# Substitutions in a minibinder against a SiaC family protein

The target is a bacterial SiaC family regulatory phosphoprotein domain-containing protein.

Target sequence: MIMQQVEIEATYRSPHVIFNLEDNKFSFEGNSILVNVDEFYDPLLNWMDEYVKRKSKGEVEIVFDIEYTNLASAKRLVFFLYRLKELQDKGVAVKVYWRYYSNDSDAYEMGQDFAQMLELPIQFLQYEKLKKREIWSD

Starting binder sequence: MKQNAGKTLEQRAQALKIRINLRYLHIIGKYYGKEKAIKLLDGVDELNKKLDKLIEGMTPEEFKEVLKEVDKILSEQAKEIVAQ

Co-folded model of the target and the binder:
């Protein structure tokens, strides 16, 4: 009945994931080059389905900061982003941030493709590798 | 040529495959609905294998030209469907 917050530690092949219900700040950071993408992403998609059912107003902020992505992971991220679109269609203020390293044109272009596909406003945040800041800091 | 964060050619090829699949989903999804377009995308594994071979022999400039042509072809197919 009560939803639990999500925090999954990063590995070499899977991102650090935070779904914080206290402040509605979500993030994916790191790499998504999984072989078994369903095992990693299905629980997150199911969690988001429940979040979408319960969230009827207010806002959510989500940060994507993914350096390496394989095709299978990208397809699962599309499913996740559709849940964000569903929230927006319900009237929730969905704020999407796409962080990318300044000379990583592939990451930048992937974010642009997602923004076009979803018709969601995405704010692009360029960083330098030696000046990268924590996504959620006080 | 510009650096790409020190990414290998294989990593760049994955990025190209992702971009082509996302553009396919965006354009075709307009005509078949997003859920059906996703299922069609899963069924194009042979296309993605052929893209791997094509990309392996490609310079960054050739890669950008391929993306422009893919966008053009998919957009023209979408226009033909709408016109009917």
């Amino acid at each position: 009945m009560i939803m639990q917050q999500v925090e999954i530690e990063a590995t070499y092949r899977s991102p650090h994931v935070i779904f914080n219900l206290e402040d509605n700040k979500f993030s994916f950071e790191g790499n998504s080059i999984l072989v078994n993408v369903d095992e990693f992403y299905d629980p997150l998609l199911n969690w988001m389905d429940e979040y979408v059912k319960r969230k009827s107003k207010g806002e959510v902020e989500i940060v994507f900061d993914i350096e390496y992505t394989n095709l299978a992971s990208a397809k699962r991220l599309v499913f996740f982003l559709y849940r964000l679109k569903e929230l927006q269609d319900k009237g929730v203020a969905v704020k999407v941030y796409w962080r990318y390293y300044s000379n990583d044109s592939d990451a930048y272009e992937m974010g642009q493709d997602f923004a076009q596909m979803l018709e969601l406003p995405i704010q692009f945040l360029q960083y330098e590798k030696l000046k990268k800041r924590e996504i959620w800091s006080d | 040529m510009k650096q790409n964060a020190g990414k290998t050619l294989e990593q760049r090829a994955q990025a190209l495959k992702i971009r082509i699949n996302l553009r396919y989903l965006h354009i075709i999804g307009k005509y078949y609905g997003k859920e059906k377009a996703i299922k069609l995308l899963d069924g194009v594994d042979e296309l993605n294998k052929k893209l791997d071979k094509l990309i392996e022999g490609m310079t960054p400039e050739e890669f950008k030209e391929v993306l422009k042509e893919v966008d053009k072809i998919l957009s023209e197919q979408a226009k033909e469907i709408v016109a009917q």

All structures and effects on binding described here come from computational prediction, and none has been measured in a laboratory.

## The binder's opening loop and first helix

In which direction does Gln11Leu + Arg12Lys + Ile18Leu push predicted binding?

Steeply downward, so the starting design remains the running best. In that design, the binder's Gln11 rests on the target's Tyr68, Arg12 forms a salt bridge with the target's Asp106, and Ile18 nestles among the target's Thr69, Asn70, Leu71, Ala74 and Met110. The mutant cannot be placed reliably on the target, so it is unclear which contact suffers.

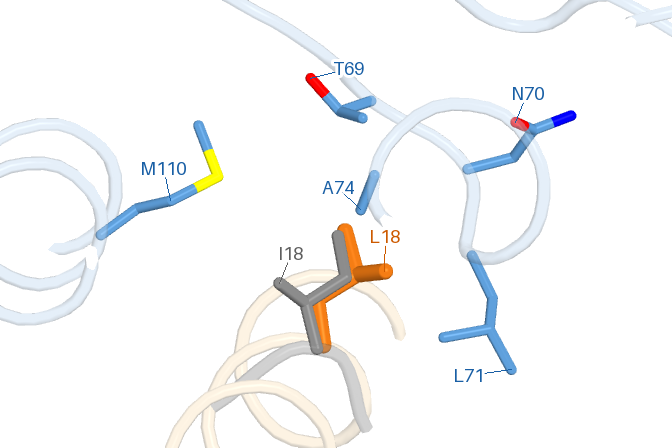
Ile18Leu is shown with the old side chain in gray, the new one in orange, and the target's Thr69, Asn70, Leu71, Ala74 and Met110 in blue. Dashes in these pictures mark polar contacts in a single prediction; the text follows the consensus of the predictions, so the two can differ.

If I may ask, does Asn4Thr + Arg12Lys + Ile18Leu reduce how well the binder holds the target?

Yes, the predicted hold is greatly reduced, and no dependable bound structure emerges. Binder Asn4, in the opening loop, normally hydrogen-bonds to the target's Ser105. Arg12Lys and Ile18Leu appear in both mutants so far, which suggests that at least one is less conservative than it looks. Leucine, for example, matches isoleucine in size but branches farther from the backbone.

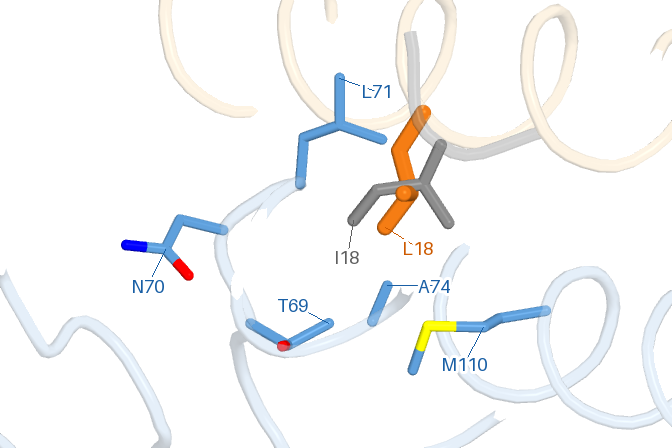
Ile18Leu appears beside the target's Thr69, Asn70, Leu71, Ala74 and Met110.

Is Arg12Glu + Arg19Val + Leu25Glu tolerated without loss of affinity?

No, much of the predicted affinity is lost. The mutant's placement is uncertain, but the old contacts suggest reasons. Binder Glu12 would face a like charge on the target's Asp106, and Val19 cannot keep arginine's salt bridges to the target's Glu109 and Asp113. Glu25 puts a charge where leucine lies against the target's nonpolar Val78 and Met117.

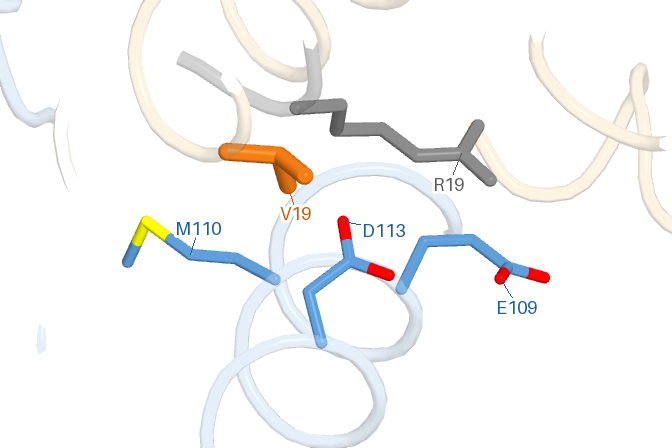
Arg19Val is overlaid on the starting design's pose, near the target's Glu109, Met110 and Asp113.

True or false: the Gln3His + Lys7Arg + Ile18Ala mutant binds less tightly than the running best.

True, it is predicted to bind less tightly, and its position on the target is unresolved. Binder Gln3 only grazes the target's Asn103, whereas Lys7 hydrogen-bonds to the backbone of the target's Glu67, leans on its Tyr68 and pairs with its Asp104. Arginine keeps the charge but may fit differently, and alanine at binder position 18 probably leaves a hollow.

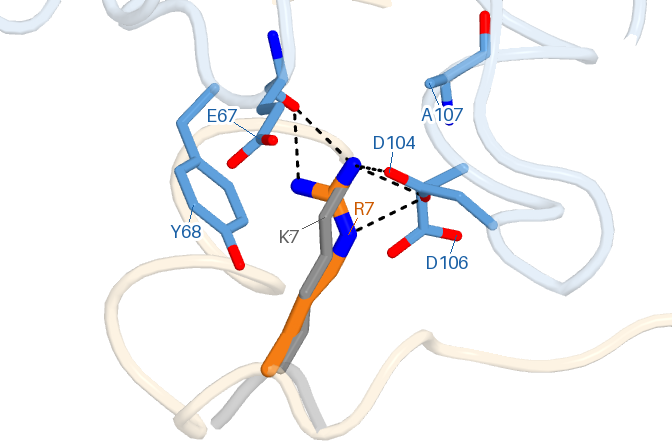
Lys7Arg is shown with the target's Glu67, Tyr68, Asp104 and Asp106.

How should Lys7Ile + Ala15Glu + Arg19Asn be ranked against the running best?

Far below it in predicted binding. With no trustworthy pose, the explanation is an inference from charge. The binder gives up the positive side chains that pair with the target's Asp104, Glu109 and Asp113. It also gains a negative one at position 15, where the small alanine sits directly against the target's Asp106.

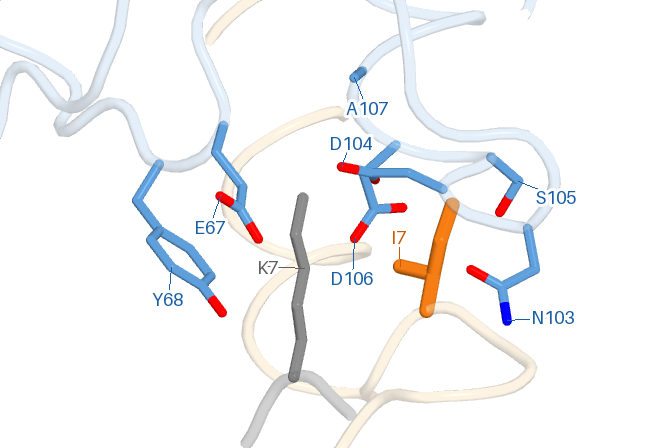
Lys7Ile is superimposed on the starting pose, beside the target's Glu67, Tyr68, Asp104 and Asp106.

Is it correct to say that Ala5Met + Arg12Pro + Ala15Ser outperforms the running best?

No, it underperforms in computed binding, and how it would dock is unclear. In the running best, binder Ala5 touches the target's Asp104 and shares a backbone hydrogen bond with its Asn103. Methionine adds bulk there, and serine adds a hydroxyl beside the target's Asp106. Pro12 is a plausible culprit, since it cannot form a salt bridge and tends to disrupt a helix.

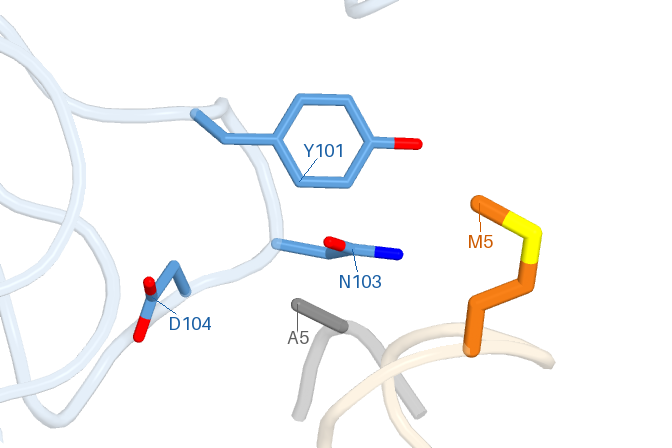
Ala5Met is laid over the starting pose, with the target's Tyr101, Asn103 and Asp104.

## The target's surface from Asn70 to Tyr82

In which direction does Lys17Glu + Asn21Glu + Ile38Lys push binding?

Sharply downward in the prediction, which yields no reliable complex. In the running best, binder Asn21 lies on the target's Leu71 and Lys17 just brushes it, while Ile38, on the second helix, meets the target's Phe79 and Tyr82. Covering this nonpolar surface with Glu21 and Lys38 would probably mean stripping water from charged groups, which is costly.

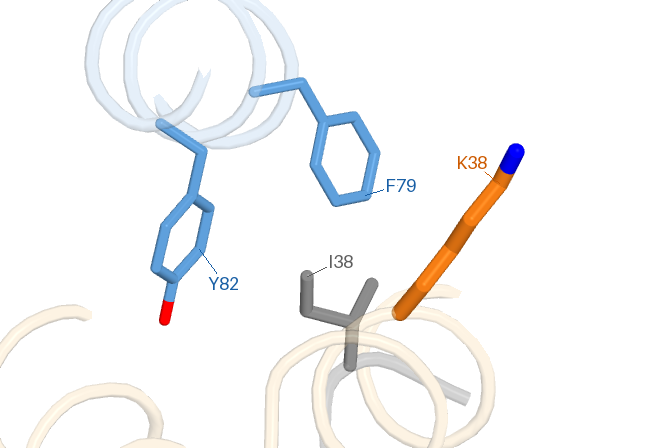
Ile38Lys is shown next to the target's Phe79 and Tyr82.

May I ask whether Gln3Val + Arg12Ile + Gln14Lys loosens the binder's hold?

It does: the modelled hold is much weaker and the pose doubtful. Binder Ile12 cannot pair with the target's Asp106. Lys14 replaces a glutamine that lies along the target's Asn70 and hydrogen-bonds to the backbone of its Leu71. Either change seems likelier to matter than replacing the binder's peripheral Gln3.

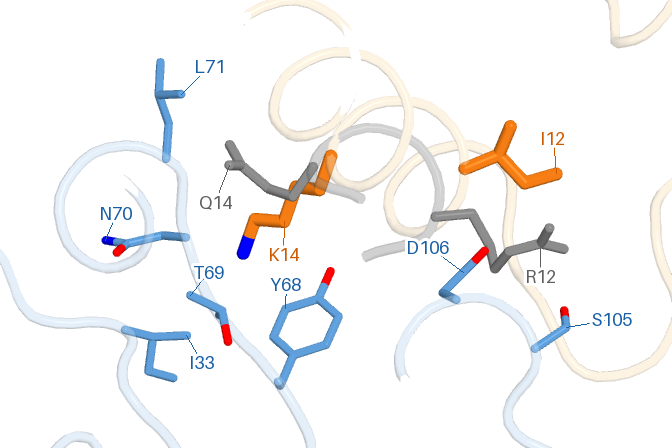
Gln14Lys and Arg12Ile appear with target residues including Tyr68, Asn70, Leu71 and Asp106.

Is Met1Asn + Asn21Leu + Ile38Phe tolerated without loss of affinity?

Yes, and predicted affinity even improves greatly, so all three substitutions carry forward into a new running best. Binder Leu21 keeps the contact with the target's Leu71 and also reaches its Lys75. Where Ile38 meets the target's Phe79 and Tyr82, the larger Phe38 covers its Lys75, Val78 and Phe79. Along the second helix, binder Val44 and Leu47 now touch the target's Ala72 and Leu71, respectively.

In the binder's loop, Asn1 only skims the target's Asn103, and Ala5 loses its contacts. Fuller nonpolar coverage of the target helix is therefore the likely source of the gain, though no single substitution can be credited.

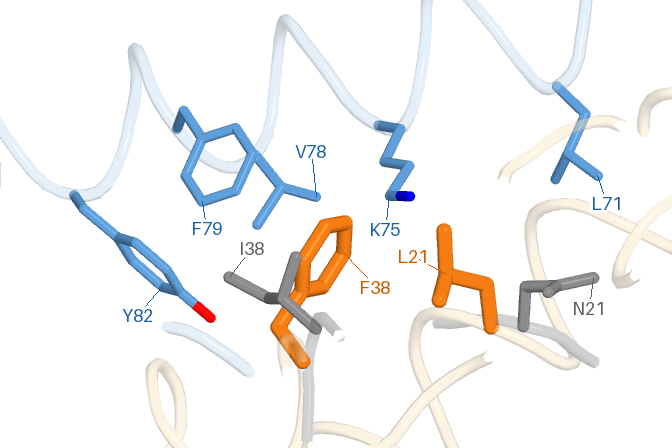
Ile38Phe and Asn21Leu are shown with the target's Leu71, Lys75, Val78, Phe79 and Tyr82.

True or false: the Lys17Arg + Glu35Ser + Val44Arg mutant binds less tightly than the new running best.

True, its computed binding is weaker. Binder Val44 fits against the target's Ala72 and Lys75, but Arg44 finds no lasting partner, and binder Leu47 slips off the target's Leu71. Ser35 loses a faint contact with the target's Tyr82, while position 17 stays marginal. Binder Leu41 gains the target's Val78 and Phe79, and Lys7 its Asp106, but these apparently do not make up for the lost packing.

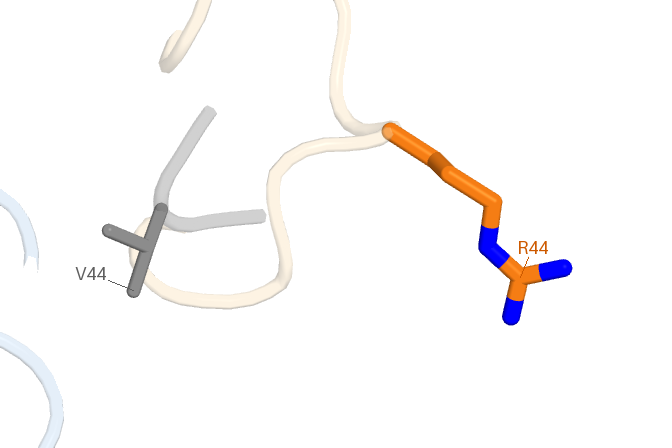
Val44Arg is shown with the old binder laid onto the new pose and no target residue near enough to draw.

## Around the target's Thr69, Met110 and neighboring acidic residues

Where does Ile18His + Arg19Lys + Leu22Ile rank against the running best?

Far below it in predicted binding, with no credible pose. Histidine brings a rigid, polar ring to the niche by the target's Ala74 and Met110. Lysine shortens the reach toward the target's Glu109 and Asp113, and isoleucine reshapes the side chain lying on its Asp113 and Phe114. Any of these could contribute.

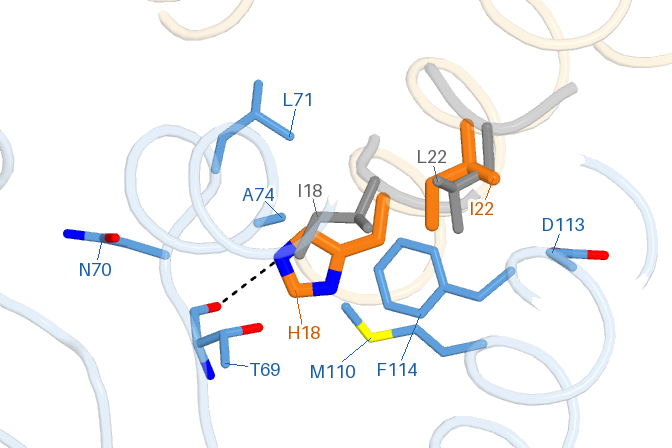
Ile18His and Leu22Ile appear with target residues including Thr69, Ala74, Met110, Asp113 and Phe114.

Is it correct to say that Lys2Arg + Ala15Tyr + Ile18Leu outperforms the running best?

No, it is predicted to underperform by a wide margin. Binder Tyr15 presses on the target's Asp106 and Met110 and hydrogen-bonds to their backbones, the second helix gains some contacts, and position 2 stays free. However, Leu18 lacks isoleucine's contacts with the target's Thr69 and Asn70. Binder Gln14 also lets go of the target's Asn70 and Leu71, and Arg23 of its Asp113. The bulky tyrosine, the differently branched leucine or both may nudge the first helix out of place.

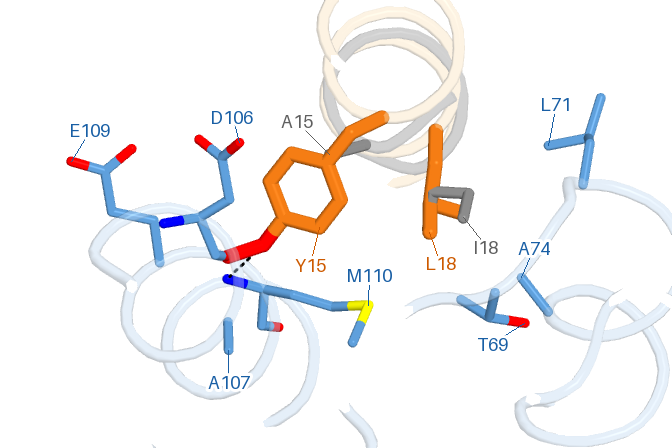
Ile18Leu and Ala15Tyr are shown among the target's Thr69, Leu71, Ala74, Asp106 and Met110.

Which way does Gln11Glu + Ile18Lys + Asp52Arg push binding?

A long way down, according to the prediction, and the bound arrangement is uncertain. Binder Lys18 would carry a charge into the partly nonpolar niche at the target's Leu71, Ala74 and Met110, which seems the likeliest problem. Glu11 adds a charge beside the target's Tyr68, while binder Asp52 has no stable contact to lose.

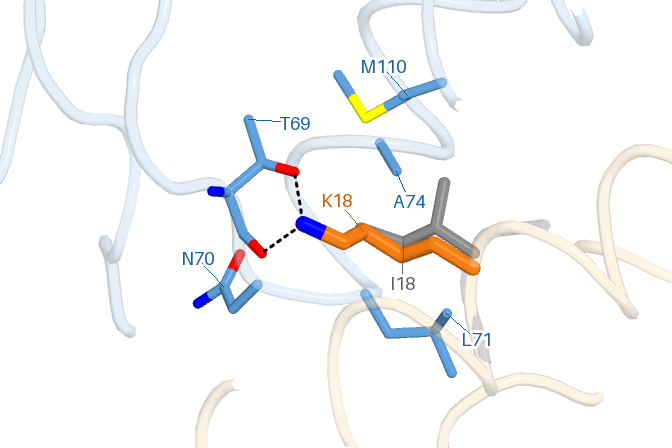
Ile18Lys is drawn with the target's Thr69, Asn70, Leu71, Ala74 and Met110.

If you don't mind my asking, does Gln3Asn + Arg12Lys + His26Glu reduce the binder's hold?

Yes, the predicted hold is reduced, although the substituted positions explain little. Binder Lys12 keeps the salt bridge to the target's Asp106, Glu26 still rests on the target's Gln116 and Met117, and Asn3 gives up only glancing contacts. Clearer losses lie elsewhere: binder Asn4, Val44 and Leu47 part from the target's Ser105, Ala72 and Leu71, respectively, even as Leu41 gains the target's Phe79.

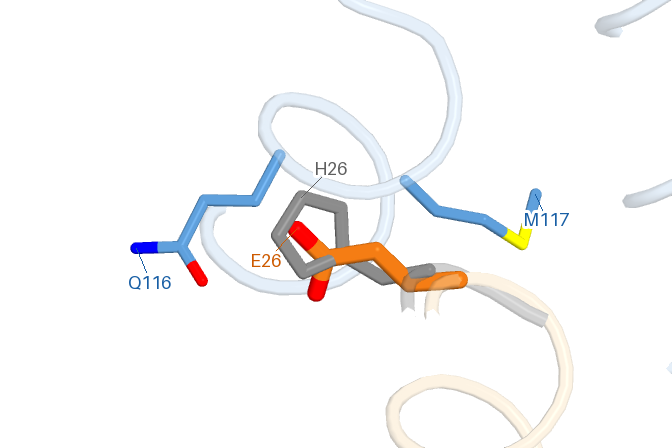
His26Glu is shown beside the target's Gln116 and Met117.

Is Arg19Glu + Leu25Pro + Leu51Ile tolerated without loss of affinity?

No, computed affinity falls heavily, and the mutant finds no convincing pose. Binder Glu19 would be expected to repel the target's Glu109 and Asp113. Pro25 may bend the first helix where leucine covers the target's Val78 and Met117. Any effect of the milder change at binder position 51, against the target's Leu71, cannot be separated from these.

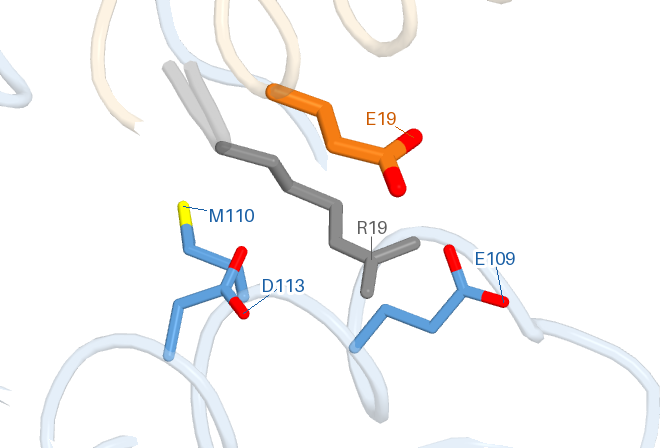
Arg19Glu appears with the target's Glu109, Met110 and Asp113.

True or false: the Ile18Thr + Arg19Lys + Leu51Met mutant binds less tightly than the running best.

False; it is predicted to bind more tightly, and all three substitutions are kept. Binder Thr18 still touches the target's Met110 and trades isoleucine's other packing for hydrogen bonds to the backbone and side chain of the target's Thr69. Threonine branches close to the backbone as isoleucine does, so it plausibly preserves the fit while giving its hydroxyl a partner.

Binder Lys19 pairs with the target's Glu109 but no longer reaches its Asp113 or Met110, and Met51 only grazes the target's Leu71. Elsewhere, binder Lys7, Lys17 and Leu41 gain contacts, while Gln14, Leu25 and Val44 lose some. The contacts point toward Thr18, but its contribution is never isolated.

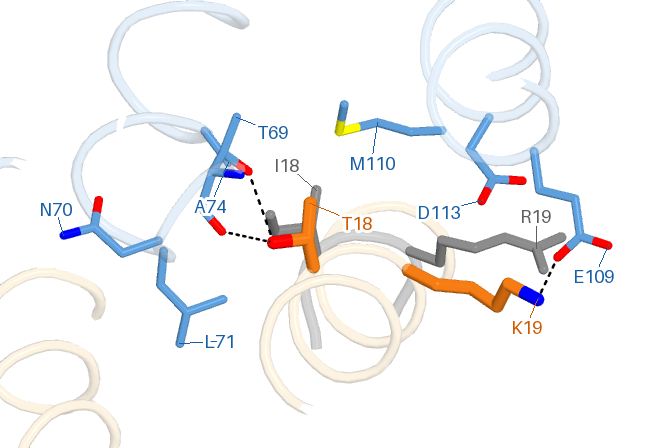
Ile18Thr and Arg19Lys are shown with target residues including Thr69, Leu71, Glu109, Met110 and Asp113.

## The whole interface

The best design overall carries Met1Asn + Ile18Thr + Arg19Lys + Asn21Leu + Ile38Phe + Leu51Met. Its interface is modelled with confidence, and its predicted binding ranks far above that of the start.

Final sequence: NKQNAGKTLEQRAQALKTKILLRYLHIIGKYYGKEKAFKLLDGVDELNKKMDKLIEGMTPEEFKEVLKEVDKILSEQAKEIVAQ

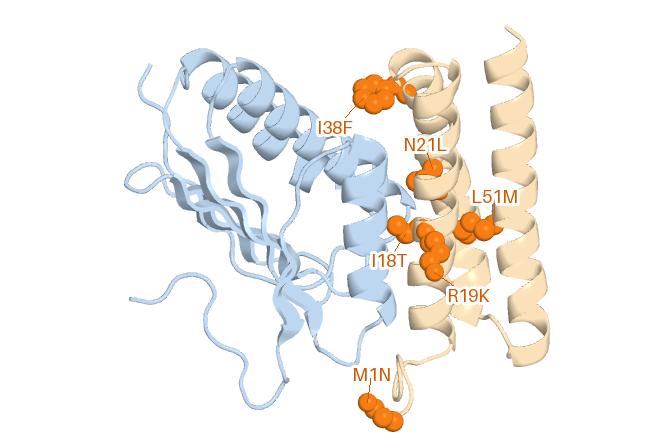
The final complex shows the target in pale blue and the binder in pale orange, with side chains that differ from the start as orange spheres.

What does this target want from a binder?

The predictions favor nonpolar coverage of the target helix from Leu71 to Tyr82, with leucine at binder position 21 and phenylalanine at 38, supported by Leu41, Val44 and Leu47. They also favor positive side chains at binder positions 7, 12, 19 and 23, facing the target's Asp104, Asp106, Glu109 and Asp113. Between these regions, binder position 18 appears to suit a side chain branched near the backbone, such as a threonine that can hydrogen-bond to the target's Thr69. A small Ala15 on the binder leaves room for the target's Asp106, and binder Leu22 and Leu25 cover the target's Phe114 and Met117.

The predictions disfavor mutants with acidic residues at binder positions 12, 15 or 19, charges at 18, 21, 25, 38 or 44, bulk at 15, or proline in the first helix. Even the mild-looking Ile18Leu and Arg12Lys occur only in lower-ranked mutants. Because the substitutions always come in groups, each of these preferences remains an inference.